# Editing a minibinder against ribosomal protein bS18

The target is bacterial small ribosomal subunit protein bS18: MAPRGKSCDFCANSVNKIDYKKINILQKYITDRGKILPRRISGNCARHQRQLTKAIKQARSVALLPYKID

The starting design is a helical minibinder of 92 residues: SKREIRRKLLRAMRESKSFEEIIRKILKVLIKQGGNISPEGVKKYIKEAKEIENEELYNLLKKLHEILLNEKNPEKRREKLGKILEELERMQ

Here is the predicted structure of the unmutated complex.
Amino acid sequence: MAPRGKSCDFCANSVNKIDYKKINILQKYITDRGKILPRRISGNCARHQRQLTKAIKQARSVALLPYKID
Amino acid sequence: SKREIRRKLLRAMRESKSFEEIIRKILKVLIKQGGNISPEGVKKYIKEAKEIENEELYNLLKKLHEILLNEKNPEKRREKLGKILEELERMQ
């Protein structure tokens, strides 16, 4: 198994902002146990890795809003 | 229990491939568990349904929001929520 590549896939596709609603994209960077892949494994640049982490956390927060007890 | 509900919610999120699917699965869990559902949280879901242009989900969420705000009788609320659950089951 080869290690992950050096280049950021988001940069390669000219992605400016990572949308938290694009779950199919976010899922690629989350393990079966719910952990966010570290940069070494994801290959993302620092900027996109920060955006990705923020997007994943936002998706979780928004999805659970109706569960809140007064 | 609170811990079991949260576990089911996180599982629904992990298994879903779209935000729409997450919304449906989470609402099913919350309605089946019979707990309180936050009208503010549902209002956020309404915004998201409009942004992804899912009119069917949008209309369903609007109905749910009205029930949560306006139906104070627990028995009638439970009955109306049951109908929402039936609609959610059909949308799969």
């Amino acid at each position: 198994m080869a290690p992950r590549g050096k280049s950021c896939d988001f940069c390669a596709n000219s992605v400016n902002k990572i949308d938290y609603k694009k779950i199919n994209i976010l899922q690629k960077y989350i393990t079966d146990r719910g952990k966010i892949l570290p940069r070494r494994i994801s290959g993302n640049c620092a900027r996109h890795q920060r955006q990705l982490t923020k997007a994943i956390k936002q998706a979780r927060s928004v999805a659970l809003l109706p569960y809140k007890i007064d | 229990s609170k811990r079991e509900i949260r576990r089911k919610l996180l599982r629904a999120m992990r298994e879903s491939k779209s935000f729409e699917e997450i919304i449906r699965k989470i609402l099913k869990v919350l309605i089946k568990q019979g707990g309180n559902i936050s009208p503010e949280g549902v209002k956020k879901y309404i915004k998201e349904a409009k942004e992804i242009e899912n009119e069917e989900l949008y209309n369903l969420l609007k109905k749910l929001h009205e029930i949560l705000l306006n139906e104070k009788n627990p028995e009638k609320r439970r009955e109306k929520l049951g109908k929402i659950l039936e609609e959610l089951e059909r949308m799969q």

The site spans target Tyr20 to Gly34 and the stretch from Ala59 to Asp70. It mixes short helices with loops, and hydrophobic side chains with charged ones. All structures and binding effects here are computed, and none is measured.

Every edit is made in the binder. Each design is compared with the template, the best design so far, which is initially the starting sequence.

## Design 1: alanine in place of Leu9

Leu9, in the binder's first helix, rests against target Leu64 and Tyr67. With alanine there, the design ranks far worse and cannot be placed reliably on the target. A methyl group probably leaves too much of this hydrophobic surface uncovered.

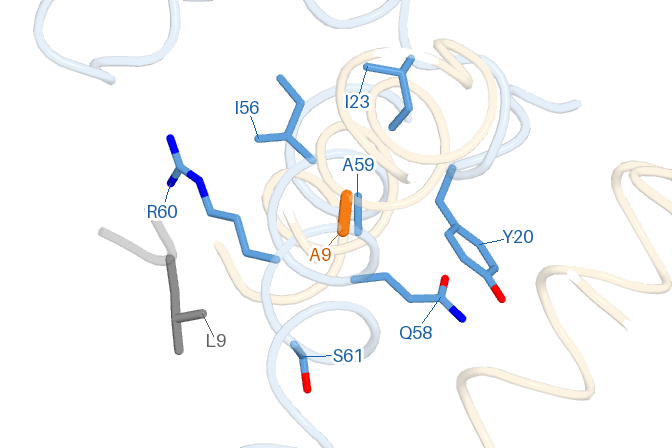
Alanine replacing Leu9, overlaid on the earlier pose near target Ala59 and Arg60, with the old side chain gray, the new one orange and target residues blue. Here and below, any dashes link polar atoms that lie close in one sampled model; the discussion ignores those that don't recur across predictions.

## Design 2: threonine in place of Ser16

Ser16 lies in a binder loop, its backbone hydrogen-bonded to target Gln27. Predicted binding is reduced, and the pose becomes uncertain. Threonine keeps the hydroxyl but branches next to the backbone, which may disturb the loop shape that presents this bond.

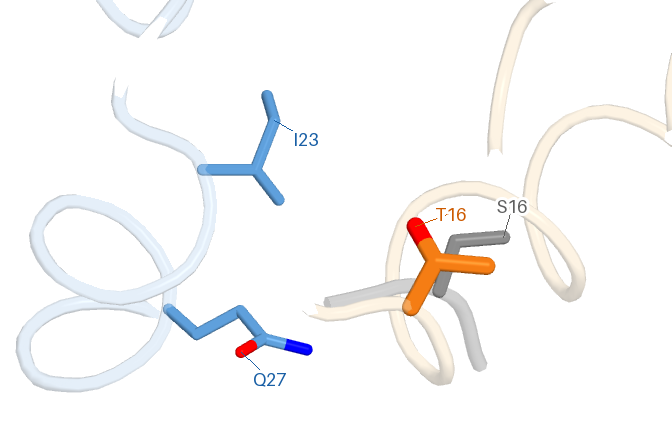
Threonine replacing Ser16, with target Ile23 and Gln27.

## Design 3: arginine in place of Ile37

Ile37, another loop residue, only grazes target Pro66. The design is far less likely to bind, by the model, and has no dependable pose. So small a contact does not explain this; isoleucine may instead support the binder's own loop.

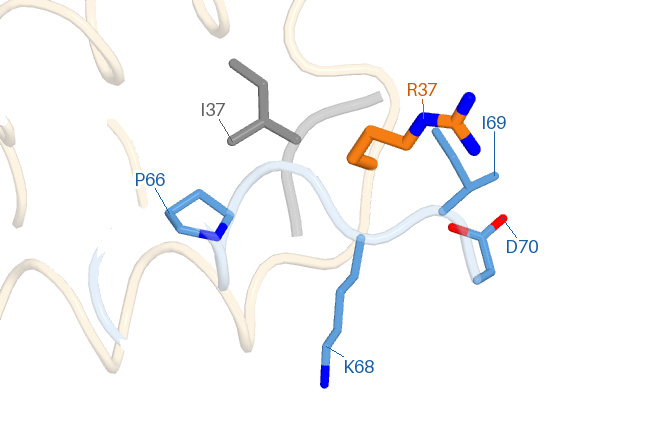
Arginine replacing Ile37, overlaid on the earlier pose near target Pro66 and Lys68.

## Design 4: lysine in place of Tyr45

From the third helix, Tyr45 hydrogen-bonds to the backbone of target Ala63 and lies against Ala63 and Pro66. The predicted effect is strongly negative, with no trustworthy placement. Flexible, charged lysine is presumably a poor substitute for a flat ring tipped with a hydroxyl.

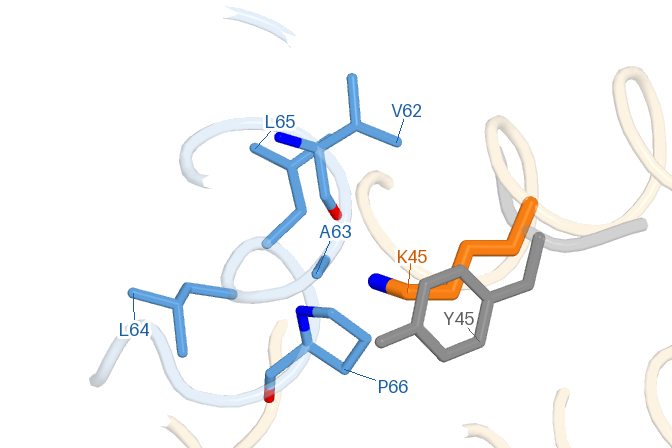
Lysine replacing Tyr45, overlaid on the earlier pose near target Ala63 and Pro66.

## Design 5: histidine in place of Tyr45

This edit puts a smaller ring where tyrosine meets target Ala63 and Pro66. The design ranks worse, though by less than with lysine, and its pose is also uncertain. Histidine may retain some ring packing while lacking the reach for the backbone hydrogen bond.

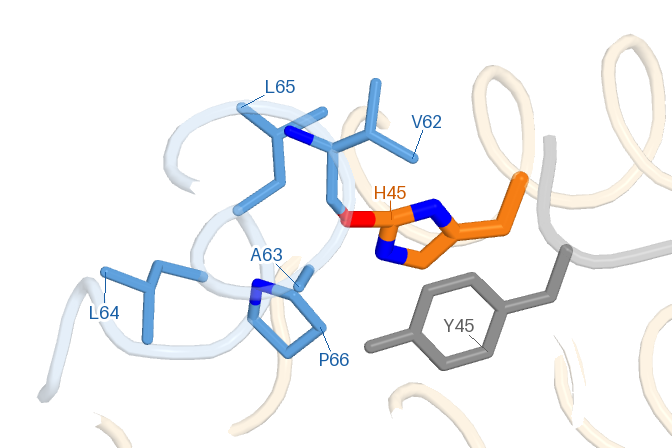
Histidine replacing Tyr45, with target Ala63 and Pro66.

## Design 6: leucine in place of Gly41

Gly41, one helical turn before Tyr45, brushes target Leu65 and Pro66. Leucine here ranks far lower, and no convincing complex emerges. The helix may pass too close to the target to leave room for a bulky side chain.

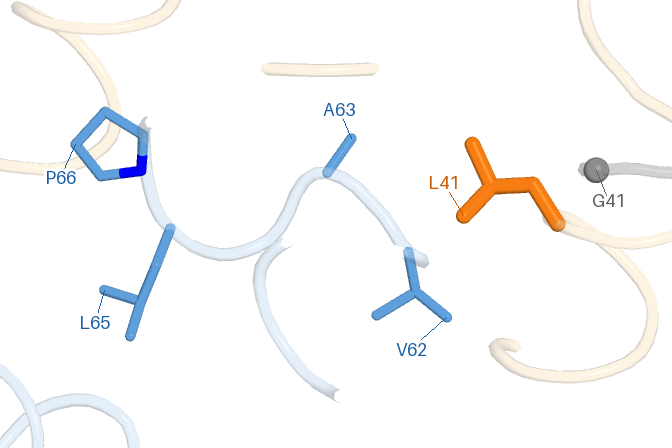
Leucine replacing Gly41, with target Leu65 and Pro66.

## Design 7: valine in place of Ile22

Ile22, in the second helix, touches target Ile23. Predicted binding is greatly improved, and this design becomes the template.

Valine keeps the same partner. Elsewhere, binder Arg6 gains contact with target Leu64, and binder Leu10 with Arg60 and Leu64, while binder Met13 leaves Leu64. Removing one methyl group may let the first helix settle differently, though the local contact alone does not explain the gain.

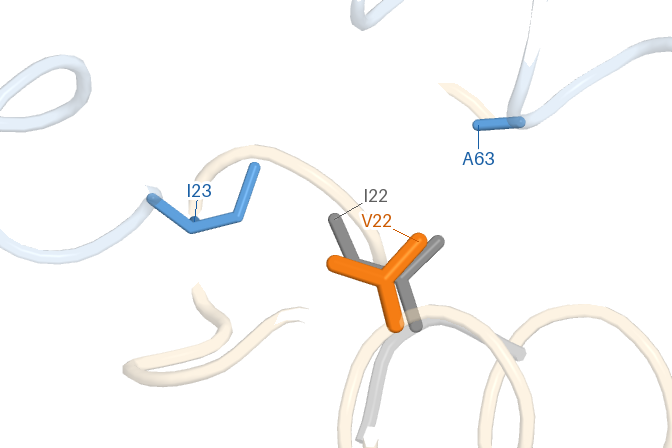
Valine replacing Ile22, with target Ile23 and Ala63.

## Design 8: isoleucine in place of Leu10

In the template, Leu10 lies against target Arg60 and Leu64. The design ranks better, so Ile10 is carried forward with Val22.

Isoleucine meets target Arg33 and Gly34 instead. Binder Leu9 trades target Tyr67 for Arg60, and the backbones of binder Lys2 and Met13 gain hydrogen bonds to target Tyr67 and Gln27, respectively. The different branching seems to suit the target loop around Gly34.

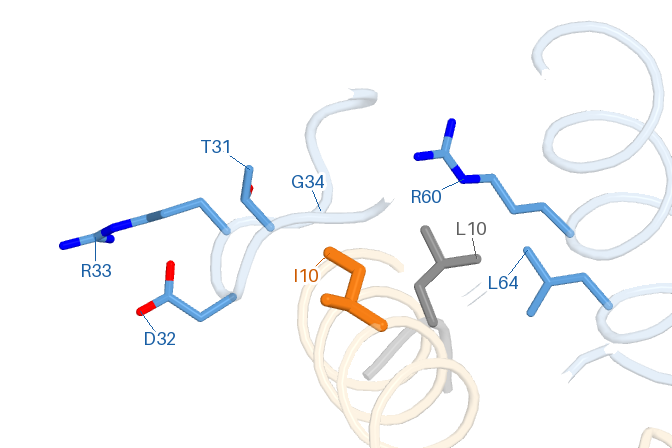
Isoleucine replacing Leu10, with target Arg33, Gly34, Arg60 and Leu64.

## Design 9: phenylalanine in place of Met13

Met13 touches target Ile30 and Arg60, and its backbone bonds to Gln27. The design ranks far worse.

The ring contacts target Ile23, Ala59, Arg60 and Ala63, and the Gln27 bond survives, but binder Lys2 loses its hold on target Tyr67. Among these neighbors, a rigid ring may displace the helix where methionine could bend to fit.

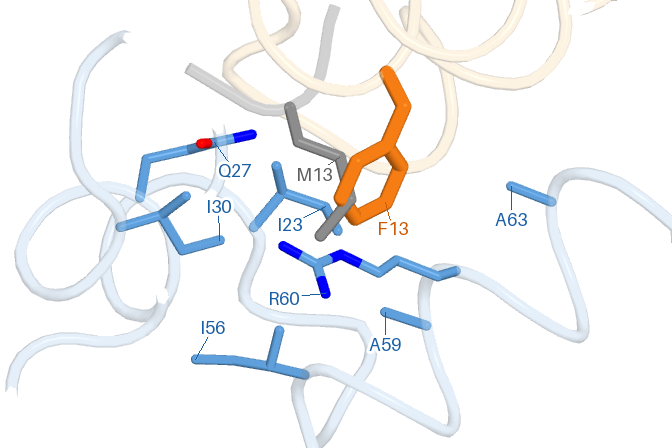
Phenylalanine replacing Met13, with target Ile23, Ala59, Arg60 and Ala63.

## Design 10: valine in place of Leu9, isoleucine in place of Glu15, valine in place of Pro39

Leu9 rests against target Arg60 and Leu64, Glu15 grazes Gln27, and Pro39 has no stable partner. Predicted binding is greatly reduced, and the pose is unresolved. Shortening Leu9 is a plausible cause, given the alanine result, but the three effects cannot be separated.

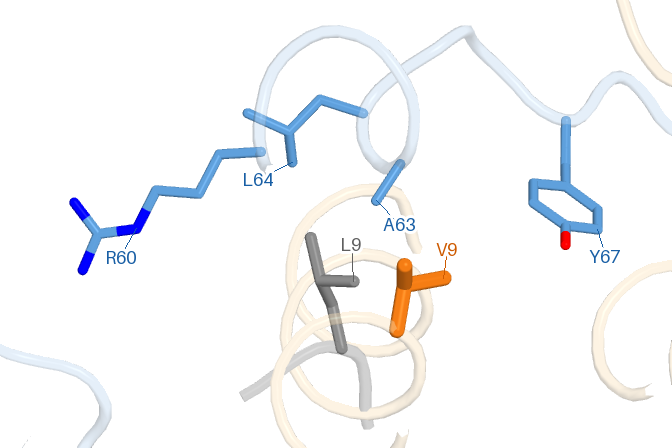
Valine replacing Leu9, with target Arg60, Leu64 and Tyr67.

## Design 11: glutamine in place of Pro39

Pro39 sits at the start of the third helix without a lasting target contact. Predicted binding is essentially unchanged, and the template stays. Glutamine finds no steady partner either, suggesting that this position contributes little to the interface.

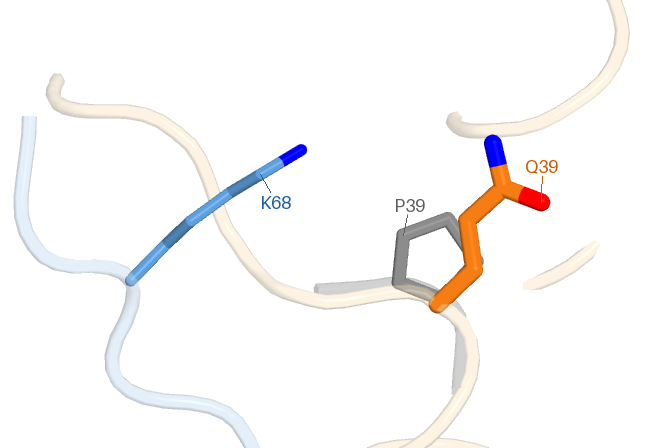
Glutamine replacing Pro39, with target Lys68.

## Design 12: asparagine in place of Ile26, phenylalanine in place of Ile37, isoleucine in place of Leu57

Ile26 lightly touches target Ala63, Ile37 skims Pro66 and Lys68, and Leu57 has no steady target contact. Together the edits rank far lower.

Binder Asn26 gains a hydrogen bond to the backbone of target Ala63, Phe37 remains marginal and Ile57 stays out of contact. Binder Lys2 loses target Tyr67. The new bond may not repay disturbed packing within the binder, but no single edit can be blamed.

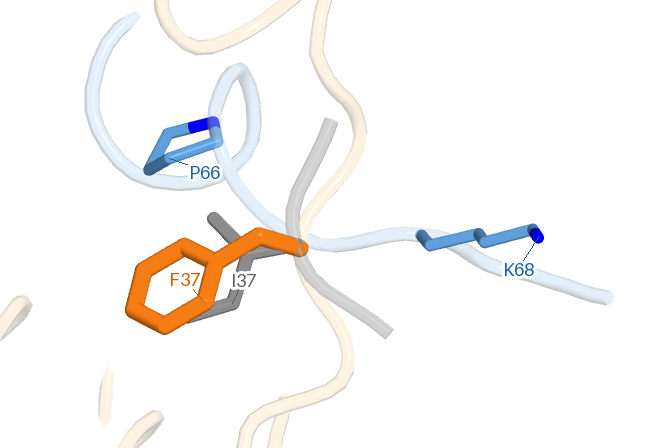
Phenylalanine replacing Ile37, with target Pro66 and Lys68.

## Design 13: aspartate in place of Ser1, serine in place of Met13, glutamine in place of Glu15

Ser1 and Glu15 make glancing contacts with target Tyr67 and Gln27, respectively, while Met13 lies against Ile30 and Arg60 and bonds through its backbone to Gln27. The predicted effect is strongly negative, leaving no reliable pose. Losing methionine's hydrophobic bulk is a likely contributor, although it is not isolated here.

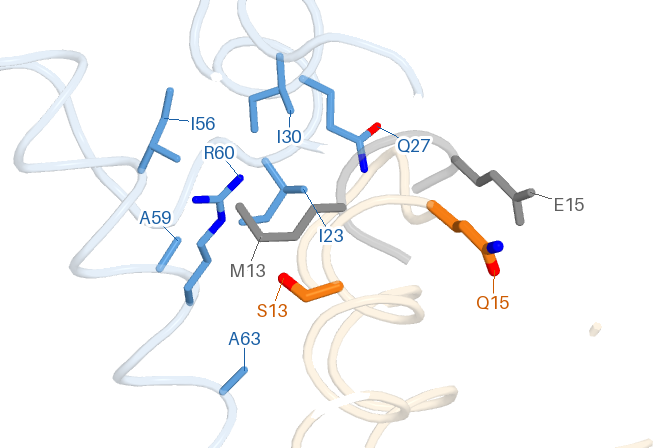
Serine replacing Met13 and glutamine replacing Glu15, with target Gln27, Ile30 and Arg60.

## Design 14: tyrosine in place of Ile37

Ile37 has only fringe contacts with target Pro66 and Lys68. With tyrosine, the design is far less likely to bind, by the model, and its placement is uncertain. Arginine and tyrosine differ in chemistry but both exceed isoleucine in size, hinting that this loop needs a compact side chain.

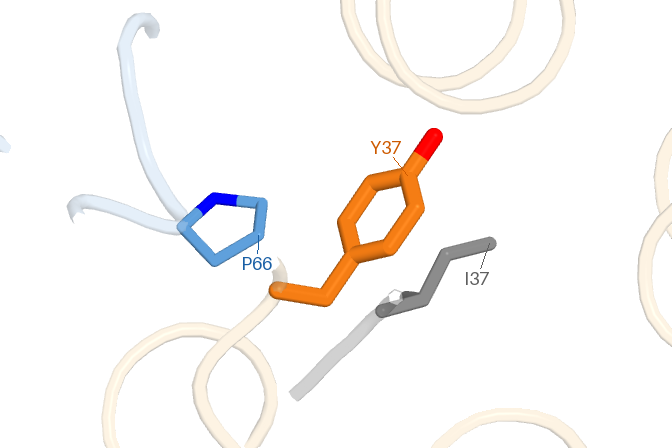
Tyrosine replacing Ile37, with target Pro66.

## Design 15: leucine in place of Ser1

Ser1, at the binder's tip, just reaches target Tyr67. The design ranks about the same, and the edit is not kept. Leucine does settle against target Leu64 and Tyr67, but contacts from a presumably mobile chain end may be worth little.

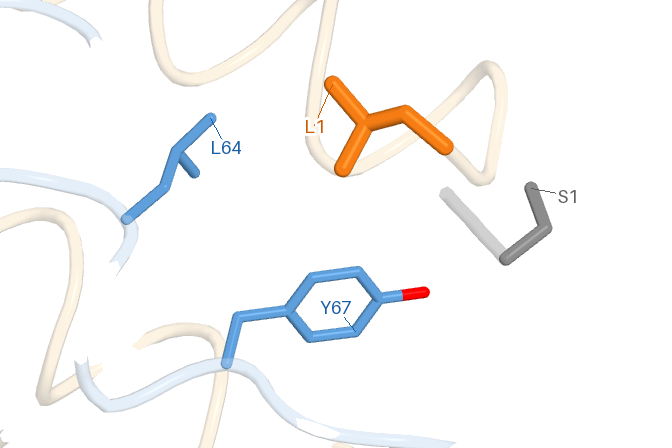
Leucine replacing Ser1 near target Leu64 and Tyr67, with the old binder overlaid on the new pose.

## Design 16: phenylalanine in place of Met13, valine in place of Phe19, leucine in place of Glu48

Met13 meets target Gln27, Ile30 and Arg60. Phe19 covers target Tyr20, Lys21, Ile23, Ala59, Val62 and Ala63. Glu48 hydrogen-bonds to target Tyr20 and forms a salt bridge with Lys21. The combination ranks higher and becomes the template.

The pose shifts. Phe13 now nestles among target Ile23, Leu26, Gln27, Leu64 and Leu65, keeping its backbone bond to Gln27. Val19 touches target Lys21, Ile23 and Leu64, and Leu48 lies against Tyr20, Val62 and Leu64. The first helix gives up target Tyr67 and gains Pro66 and Ile69.

Phenylalanine alone ranked far worse, so its value appears to depend on one or both accompanying edits. Shrinking residue 19 may make room for a new hydrophobic cluster around target Leu64.

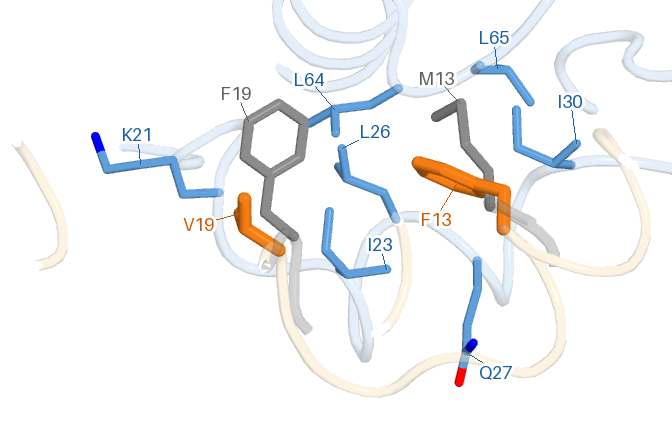
Phenylalanine replacing Met13 and valine replacing Phe19, with target Ile23, Leu26, Leu64 and Leu65.

## Design 17: leucine in place of Lys44

Lys44 lies against target Val62 and hydrogen-bonds to the backbone of Ser61. Predicted binding is about unchanged, so the template keeps lysine. Leucine preserves the Val62 contact without the bond, suggesting that the hydrocarbon part of the side chain is sufficient.

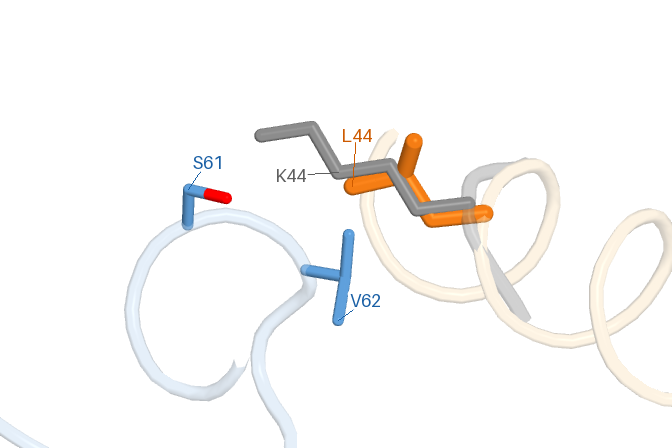
Leucine replacing Lys44, with target Ser61 and Val62.

## Design 18: methionine in place of Phe13

This edit restores the original residue where the ring meets target Ile23, Leu26, Gln27, Leu64 and Leu65. The design ranks worse.

Methionine keeps the backbone bond to target Gln27 and touches Ala63 through Pro66, but loses Ile23 and Leu26. With binder Val19 and Leu48 present, the ring probably bridges the target's two hydrophobic stretches better.

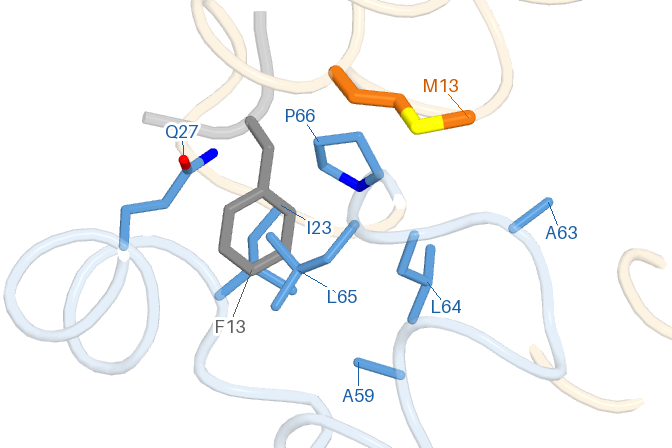
Methionine replacing Phe13, with target Ile23, Gln27, Leu64 and Leu65.

## What the predictions favor

Design 16 is the best overall. It carries Ile10, Phe13, Val19, Val22 and Leu48, ranks far better than the start and has a confidently predicted interface.

Its sequence is: SKREIRRKLIRAFRESKSVEEVIRKILKVLIKQGGNISPEGVKKYIKLAKEIENEELYNLLKKLHEILLNEKNPEKRREKLGKILEELERMQ

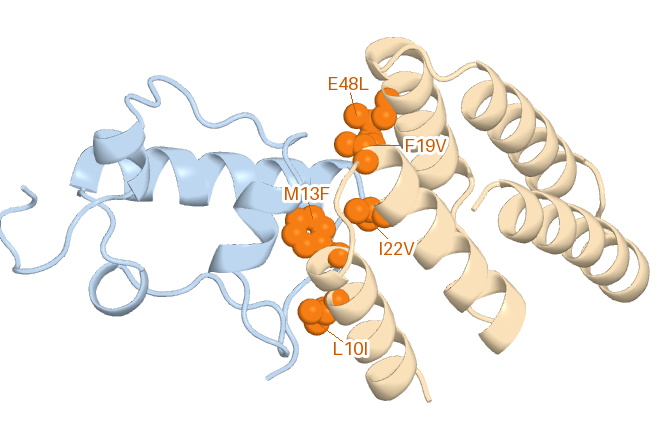
The final complex, with the target pale blue, the binder pale orange and side chains that differ from the start shown as orange spheres.

The predictions favor a fitted hydrophobic surface around target Ile23 and Leu64. The binder supplies small valines at 19 and 22, leucine at 48 and an aromatic ring at 13, which helps only in the company of the other edits. Along the first helix, Leu9 covers target Pro66, and branched Ile10 reaches Asp32 to Gly34, Pro66 and Ile69.

Polar contacts surround this core. The backbones of binder residues 13, 14 and 16 bond to target Gln27, binder Tyr45 bonds to the backbone of target Ala63, and binder Glu51 pairs with target Lys21. Binder positions 1, 39 and 44 tolerate the substitutions tried.

Judging from the templates in which they were tested, the edits to avoid are shortening Leu9, branching at Ser16, enlarging Ile37 or Gly41, and replacing Tyr45 with lysine or histidine. Above all, the predictions favor side chains sized to fit one another as well as the target.